User: A phenylalanine, one of a pair among many acidic residues, stands out at this site on the surface-adhesin protein E-like domain-containing protein from Acinetobacter.

Target: MKKIILICITTMLSQYALAENWKFIVKDEDGSFYLDTDRIVKKDKTVNYWAKFVADADSEELDMKKGDYTLSHNLDQCADRTTNITLVEDYKKNGQLINSDPQDSDPSNIDDDEINLAFFKVVCK

Starting minibinder: PTLSSFRMRFYKLGLQYNRAVEEIERTGNVEKYGPIVEKALRLFDKTSREFEEFLRERAAARRGQ

This is the structural model for those sequences.
């Protein structure tokens, strides 16, 4: 007879390993930005991470209602102090994926942007 | 507001515009998607004016430092 206790422990550990860990980083007039501390990948002088933006109110300009969120995959070049987004995913508050849009943008300097600088200070330490 | 705030707004407006135009091209349904294009253009104009003012205020603040 298989041990039910062992199966439950393995399942619980898998759930903890799959749990996202969103740390609040900074807020602007439209919403709040979070970093997934479980998906920071450092290789050489480059850092990949996922950021979440959550709308704090309805916004026509953003095409978002309160609680809707956008995930972005970001690539920081820590030595160059540049950042770029490689993927954007838009979600309704209930988790319905609305859009997945790969990005081919050039790196931009982080020093001119309070949001990018806040993330840089955490991921490029 | 920040540069990131305006970047996100312009990105989202562009997405709304492009999707509505693509649907018009695919389906011919101007009645449904035409108003969405018009709204996106109005909001783009509004956001552009706000961005220009933001840039002027930021430049003035940097000269005063």
């Amino acid at each position: 007879m298989k041990k039910i206790i062992l199966i439950c422990i393995t399942t619980m550990l898998s759930q903890y390993a799959l749990a996202e860990n969103w740390k609040f980083i900074v807020k602007d007039e439209d919403g709040s930005f979070y970093l997934d501390t479980d998906r920071i990948v450092k290789k050489d002088k480059t850092v990949n991470y996922w950021a979440k933006f959550v709308a704090d109110a309805d916004s026509e300009e953003l095409d978002m209602k309160k609680g809707d969120y956008t995930l972005s995959h970001n690539l920081d070049q820590c030595a160059d102090r540049t950042t770029n987004i490689t993927l954007v995913e838009d979600y309704k508050k209930n988790g319905q994926l609305i859009n997945s849009d790969p990005q081919d943008s050039d790196p931009s300097n982080i020093d001119d942007d309070e949001i990018n600088l806040a993330f840089f200070k955490v991921v490029c330490k | 507001p920040t540069l990131s705030s305006f970047r996100m707004r312009f990105y989202k407006l562009g997405l709304q515009y492009n999707r509505a135009v693509e649907e018009i091209e695919r389906t011919g349904n101007v009645e449904k998607y035409g108003p969405i294009v018009e709204k996106a253009l109005r909001l783009f104009d509004k956001t552009s004016r706000e961005f220009e003012e933001f840039l002027r205020e930021r430049a003035a603040a940097r000269r005063g430092q």

Should I prioritize R9Q/Y11A when choosing which binders to make?

Advisor: No, predicted binding falls sharply. Every structure and outcome here is a computational judgment, not a measurement. On the binder's first helix, R9 forms salt bridges with target E29 and D30, while Y11 rests against target V88 and hydrogen-bonds to D101. The candidate cannot be placed reliably, and neither mutation can be blamed alone.

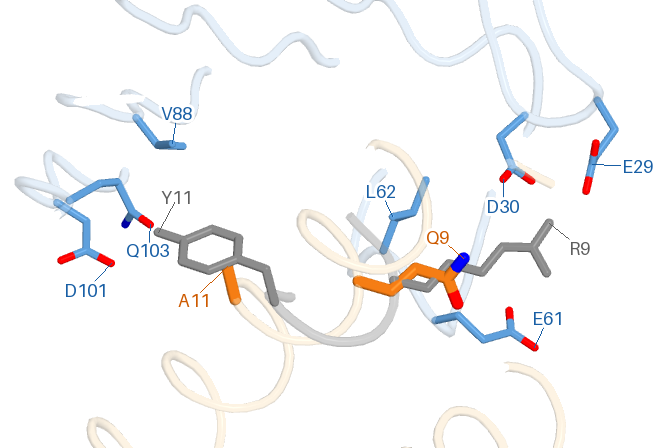
R9Q/Y11A near target E29, D30, V88 and D101, with old side chains gray, new ones orange and target residues blue. In every panel, a dashed line is a polar contact in that particular model; some don't hold up in repeat predictions, and the text doesn't count them.

User: Does T2H compromise recognition of the target?

Advisor: No, predicted recognition is about the same. Either loop residue lies against target E114 and I115. The starting design remains the parent, on which new candidates are built.

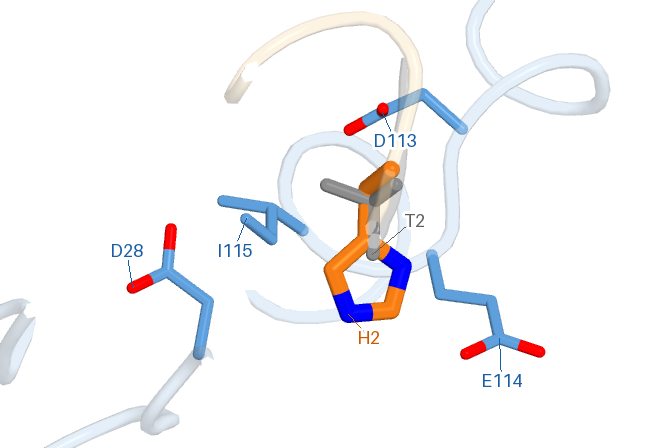
T2H beside target E114 and I115.

User: Does M8R make the binder less effective?

Advisor: No, it is predicted to bind better and becomes the parent. Arginine keeps methionine's contacts with target F53 and L62 and adds salt bridges to D28 and D30. Its long stem and charged tip probably suit this acid-rimmed hydrophobic patch.

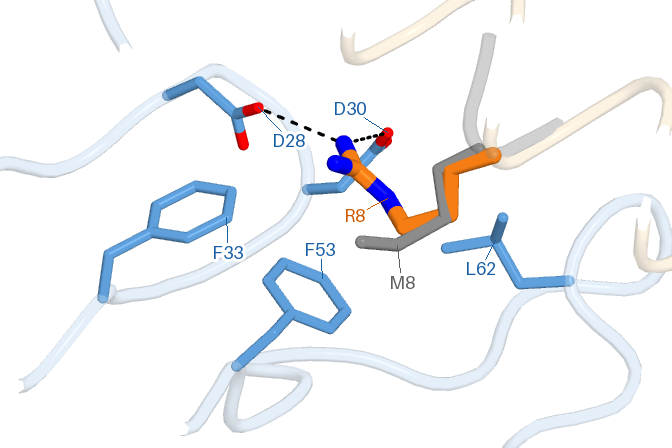
M8R among target D28, D30, F53 and L62.

User: I'm considering ordering R19K. Does it bind better or worse than the parent?

Advisor: Neither, in the prediction, so the parent stays. Lysine loses arginine's hydrogen bond to target N99, suggesting that bond contributes little.

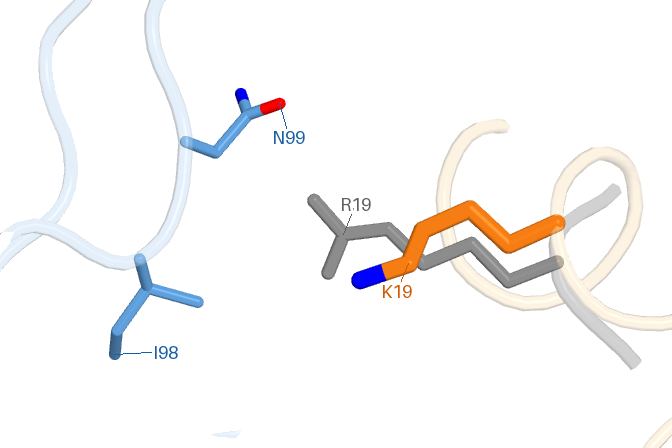
R19K near target I98 and N99.

User: Should Q16H be a priority?

Advisor: No, expected binding falls. Glutamine on the first helix hydrogen-bonds to the target backbone at E60 and E61. Histidine bonds to target D63 instead, apparently a poor exchange, and binder R9 loses its bridge to target E29.

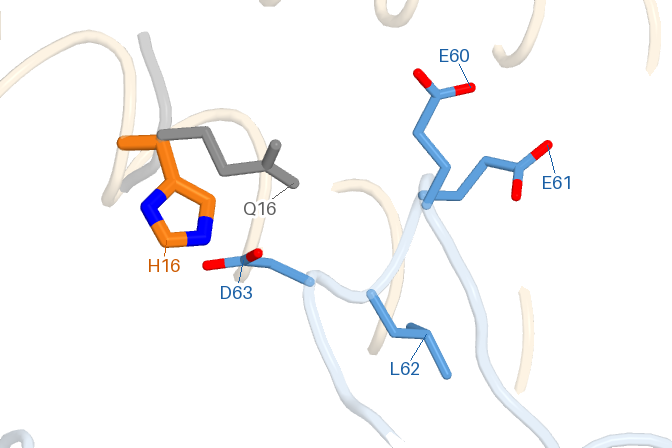
Q16H beside target E60, E61 and D63.

User: Does Y11D impair recognition?

Advisor: Yes, modelled recognition suffers. Tyrosine meets target V88 and hydrogen-bonds to N99 and D101, whereas aspartate only grazes Q103. It is probably too short, and the nearby acids may repel it.

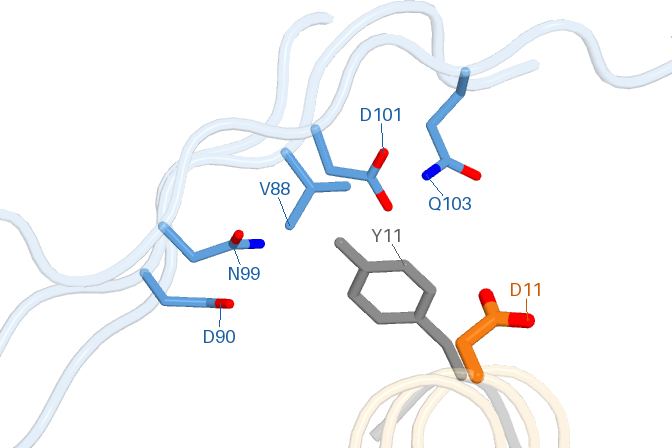
Y11D near target V88, N99, D101 and Q103.

User: Is the binder less effective with S5R/Y11Q?

Advisor: Yes, computed binding weakens. Arginine bridges to target E29 and D30, which serine hardly reaches, but glutamine gives up tyrosine's contacts and binder R9 loses its bridge to E29. The losses may outweigh the gain.

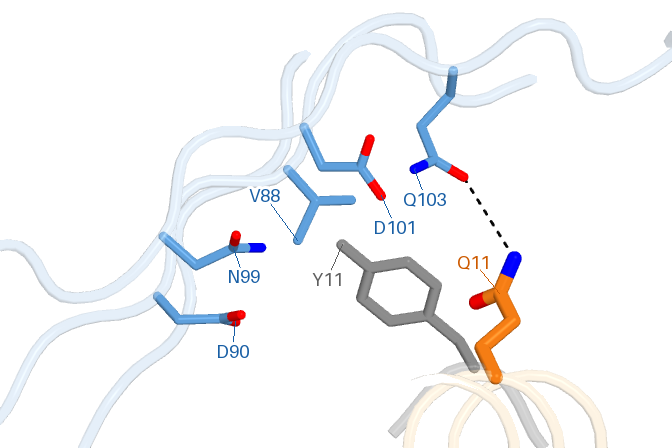
Y11Q near target V88, D101 and Q103.

User: If I order T2H/A40V, should I expect better or worse binding?

Advisor: Better, by prediction, and both mutations carry forward. Histidine trades threonine's hydrogen bond to target D113 for contact with E114 and I115, while binder S5 and R7 gain bonds to target D28 and S108. Position 40, on the second helix, has no stable target contact either way. T2H alone is neutral on the starting design, so the credit remains unclear.

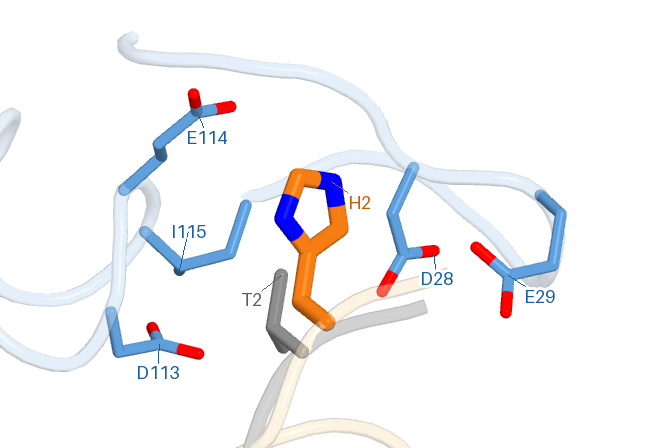
T2H beside target D113, E114 and I115.

User: Is R8V worth prioritizing?

Advisor: No, predicted binding drops steeply, with no dependable placement on the target. Valine cannot replace arginine's salt bridge to target D28 and is probably too short to span F33, F53 and L62.

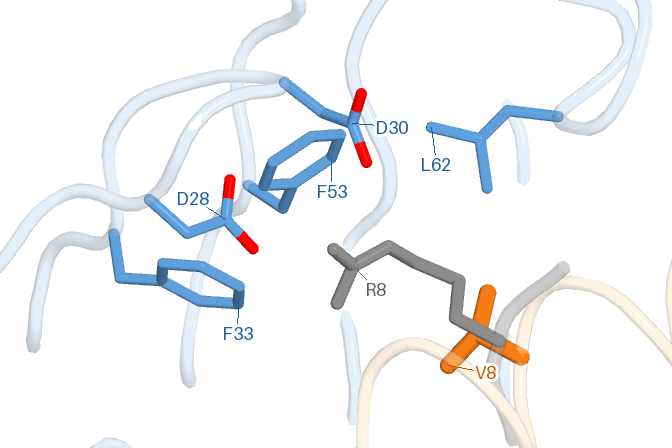
R8V with target D28, F33, F53 and L62.

User: Does R8I/R58Y compromise recognition?

Advisor: Yes, severely, as modelled. Of the partners at position 8, isoleucine keeps only target F33. On the second helix, tyrosine loses R58's salt bridge and hydrogen bond to target D112. Both mutations remove positive charge facing an acidic surface, and either could be responsible.

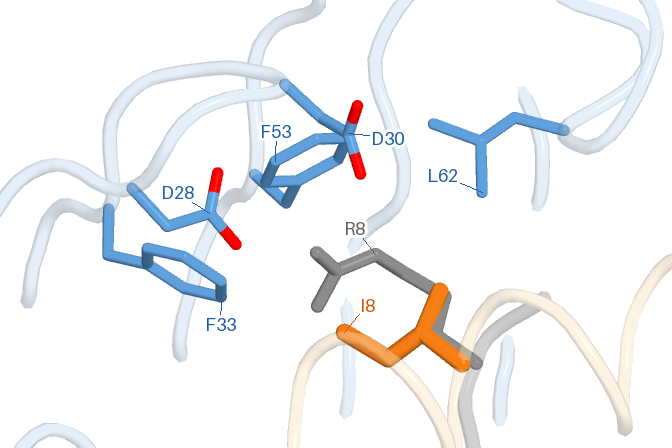
R8I with target D28, F33 and F53.

User: Does H2T/R8M render the binder less effective?

Advisor: Yes, this double reversion is predicted to bind worse. Threonine retains contact with target E114 and I115 and bonds to D113. Methionine still meets target F53 and L62 but loses D28 and F33, which fits the earlier preference for arginine.

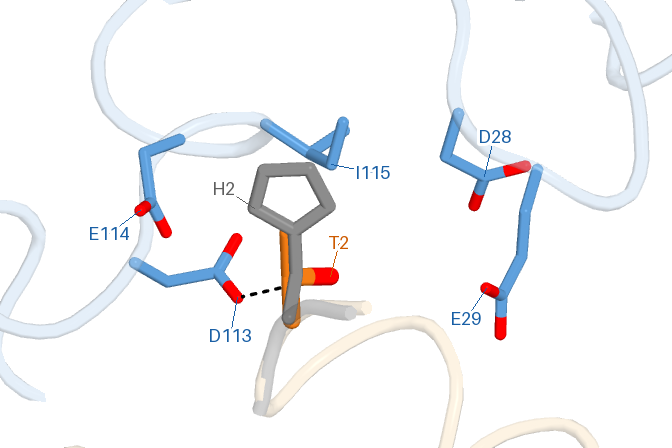
H2T beside target D113, E114 and I115.

User: Would L3G bind better or worse than the parent?

Advisor: Far worse, according to the prediction. The leucine's backbone hydrogen-bonds to target D113, which glycine merely brushes, and binder R58 loses its bridge to target D112. Glycine's flexibility may loosen the start of the first helix.

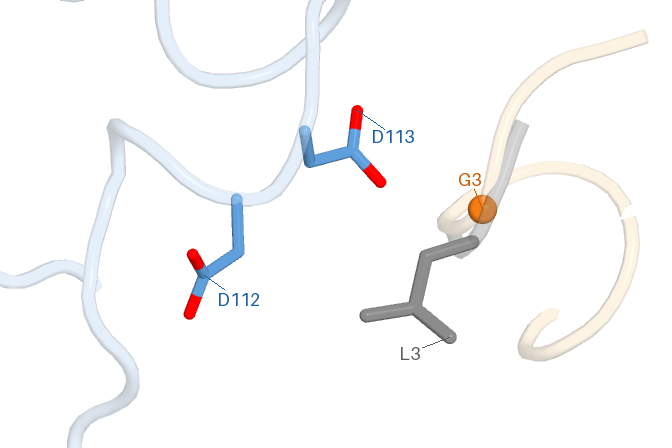
L3G near target D112 and D113.

User: Should I prioritize K12Y?

Advisor: Yes, predicted binding rises, making this the parent. On the first helix, lysine touches target L62, hydrogen-bonds to T70 and forms a salt bridge with D90. Tyrosine lies against both L62 and D90 and hydrogen-bonds to D90. Its broad ring may fit well enough to outweigh the lost charge.

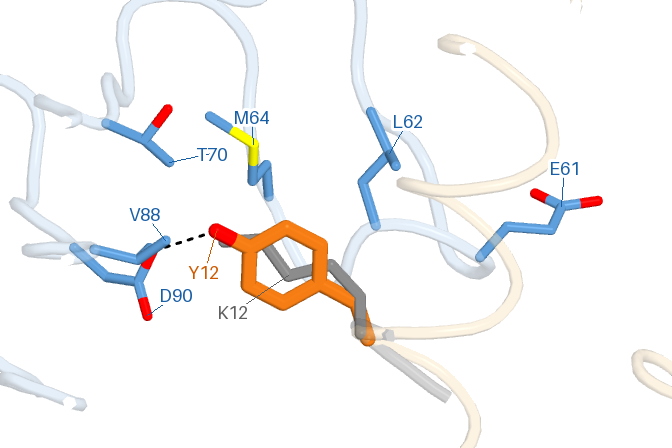
K12Y among target L62, T70 and D90.

User: Is recognition compromised by S5A/R8A?

Advisor: Yes, predicted recognition is far poorer, and no reliable binding arrangement emerges. Alanines cannot supply serine's hydrogen bonds to target D28 and E29, or arginine's salt bridge and reach across the phenylalanines. This candidate does not separate the two effects.

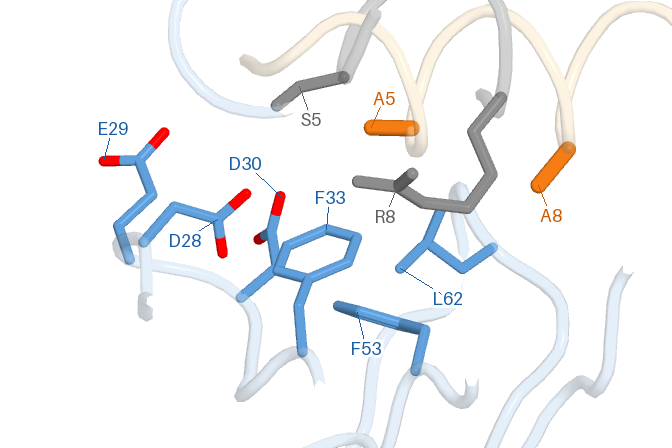
S5A/R8A near target D28, E29, F33 and F53.

User: Does S4A make the binder less effective?

Advisor: Yes, much less, as computed. Serine holds target D113 through both backbone and side chain, while alanine scarcely reaches it, and binder L3 loses its bond there too. The hydroxyl probably anchors this end of the helix.

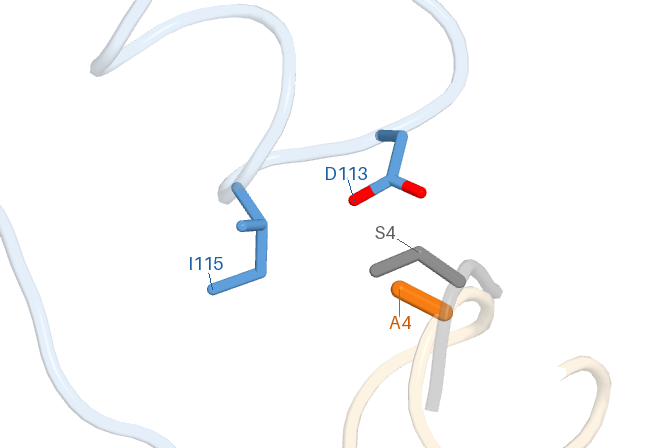
S4A beside target D113 and I115.

User: I'm weighing an order for H2T/Y12H. How does it compare with the parent?

Advisor: Expected binding is far worse. Threonine still touches target E114 but loses the hydrogen bond to it, along with contact with D28 and I115. Histidine at position 12 keeps target L62 but loses D90. Both losses may contribute.

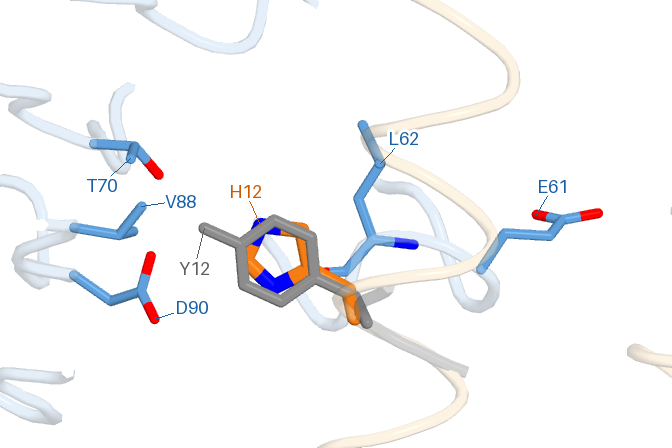
Y12H near target L62 and D90.

User: Does R9M deserve priority?

Advisor: No, modelled binding falls. Methionine preserves contact with target E61 and L62 but cannot form the salt bridges to E29 and D30, suggesting that charge matters here.

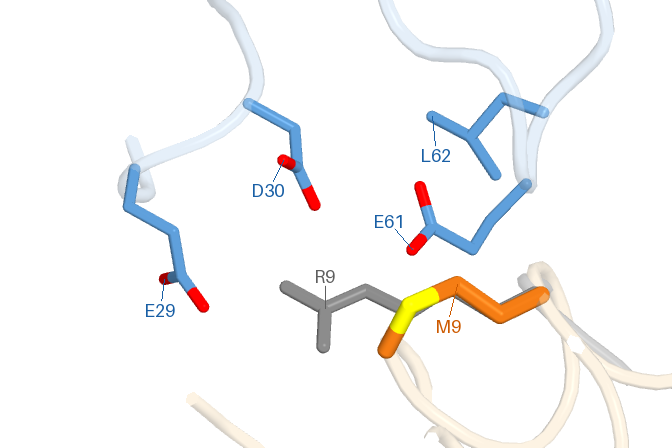
R9M among target E29, D30, E61 and L62.

User: Does Y11H harm recognition?

Advisor: Yes, greatly, in the prediction. In this parent, tyrosine hydrogen-bonds to target D101 and Q103, and histidine only skims them. As with aspartate and glutamine, shorter reach is a plausible cause.

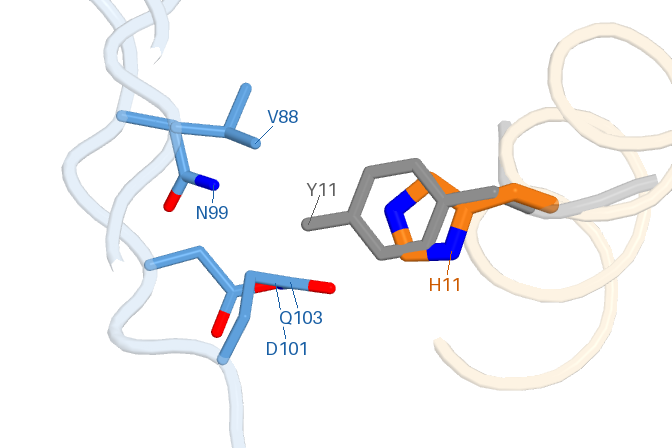
Y11H near target D101 and Q103.

User: Does D45E leave the binder less effective?

Advisor: No, it is predicted to be about equally effective, and the parent stays. Neither acid at this second-helix position makes lasting contact with the target.

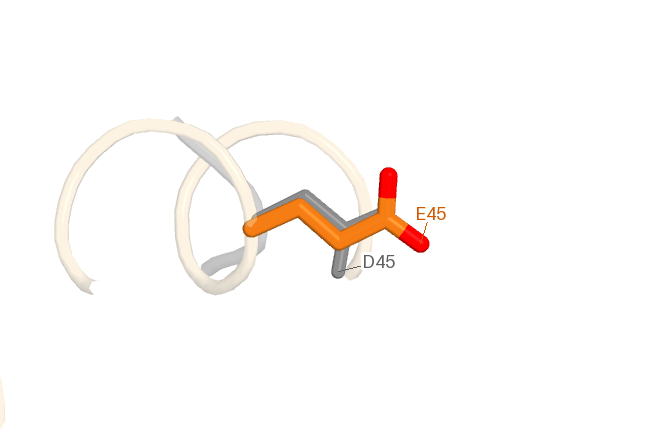
D45E, with no target residue close enough to draw.

User: Which design comes out best, and what does this target want?

Advisor: The best carries T2H/M8R/K12Y/A40V. It is predicted to bind far better than the start, with a confidently modelled interface.

Its sequence: PHLSSFRRRFYYLGLQYNRAVEEIERTGNVEKYGPIVEKVLRLFDKTSREFEEFLRERAAARRGQ

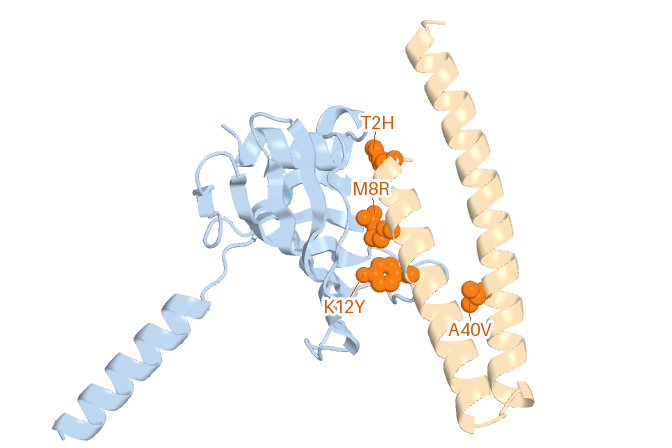
The final complex, with the target pale blue, the binder pale orange and side chains that differ from the start as orange spheres.

The predictions favor an interface carried mainly by the binder's first helix. Position 8 wants arginine, which lies across target F33, F53 and L62 while pairing with D28. Position 9 also wants arginine, for target E29 and D30. Positive charge is not preferred everywhere, however: tyrosine beats lysine at position 12, against target L62 and D90.

Hydrogen bonds appear just as important. The predictions favor keeping binder Y11 for target D101 and Q103, binder Q16 for the target backbone at E60 and E61, and binder L3 and S4 for target D113. Binder H2 and V40 are supported as a pair. On the second helix, K39, K46 and R58 pair with target E60, E61 and D112, though none is tested alone.

Binder positions 19 and 45 tolerate conservative swaps. The changes to avoid, on these predictions, are hydrophobic replacements at 8 or 9, shorter side chains at 11, histidine at 16, glycine at 3 and loss of the hydroxyl at 4.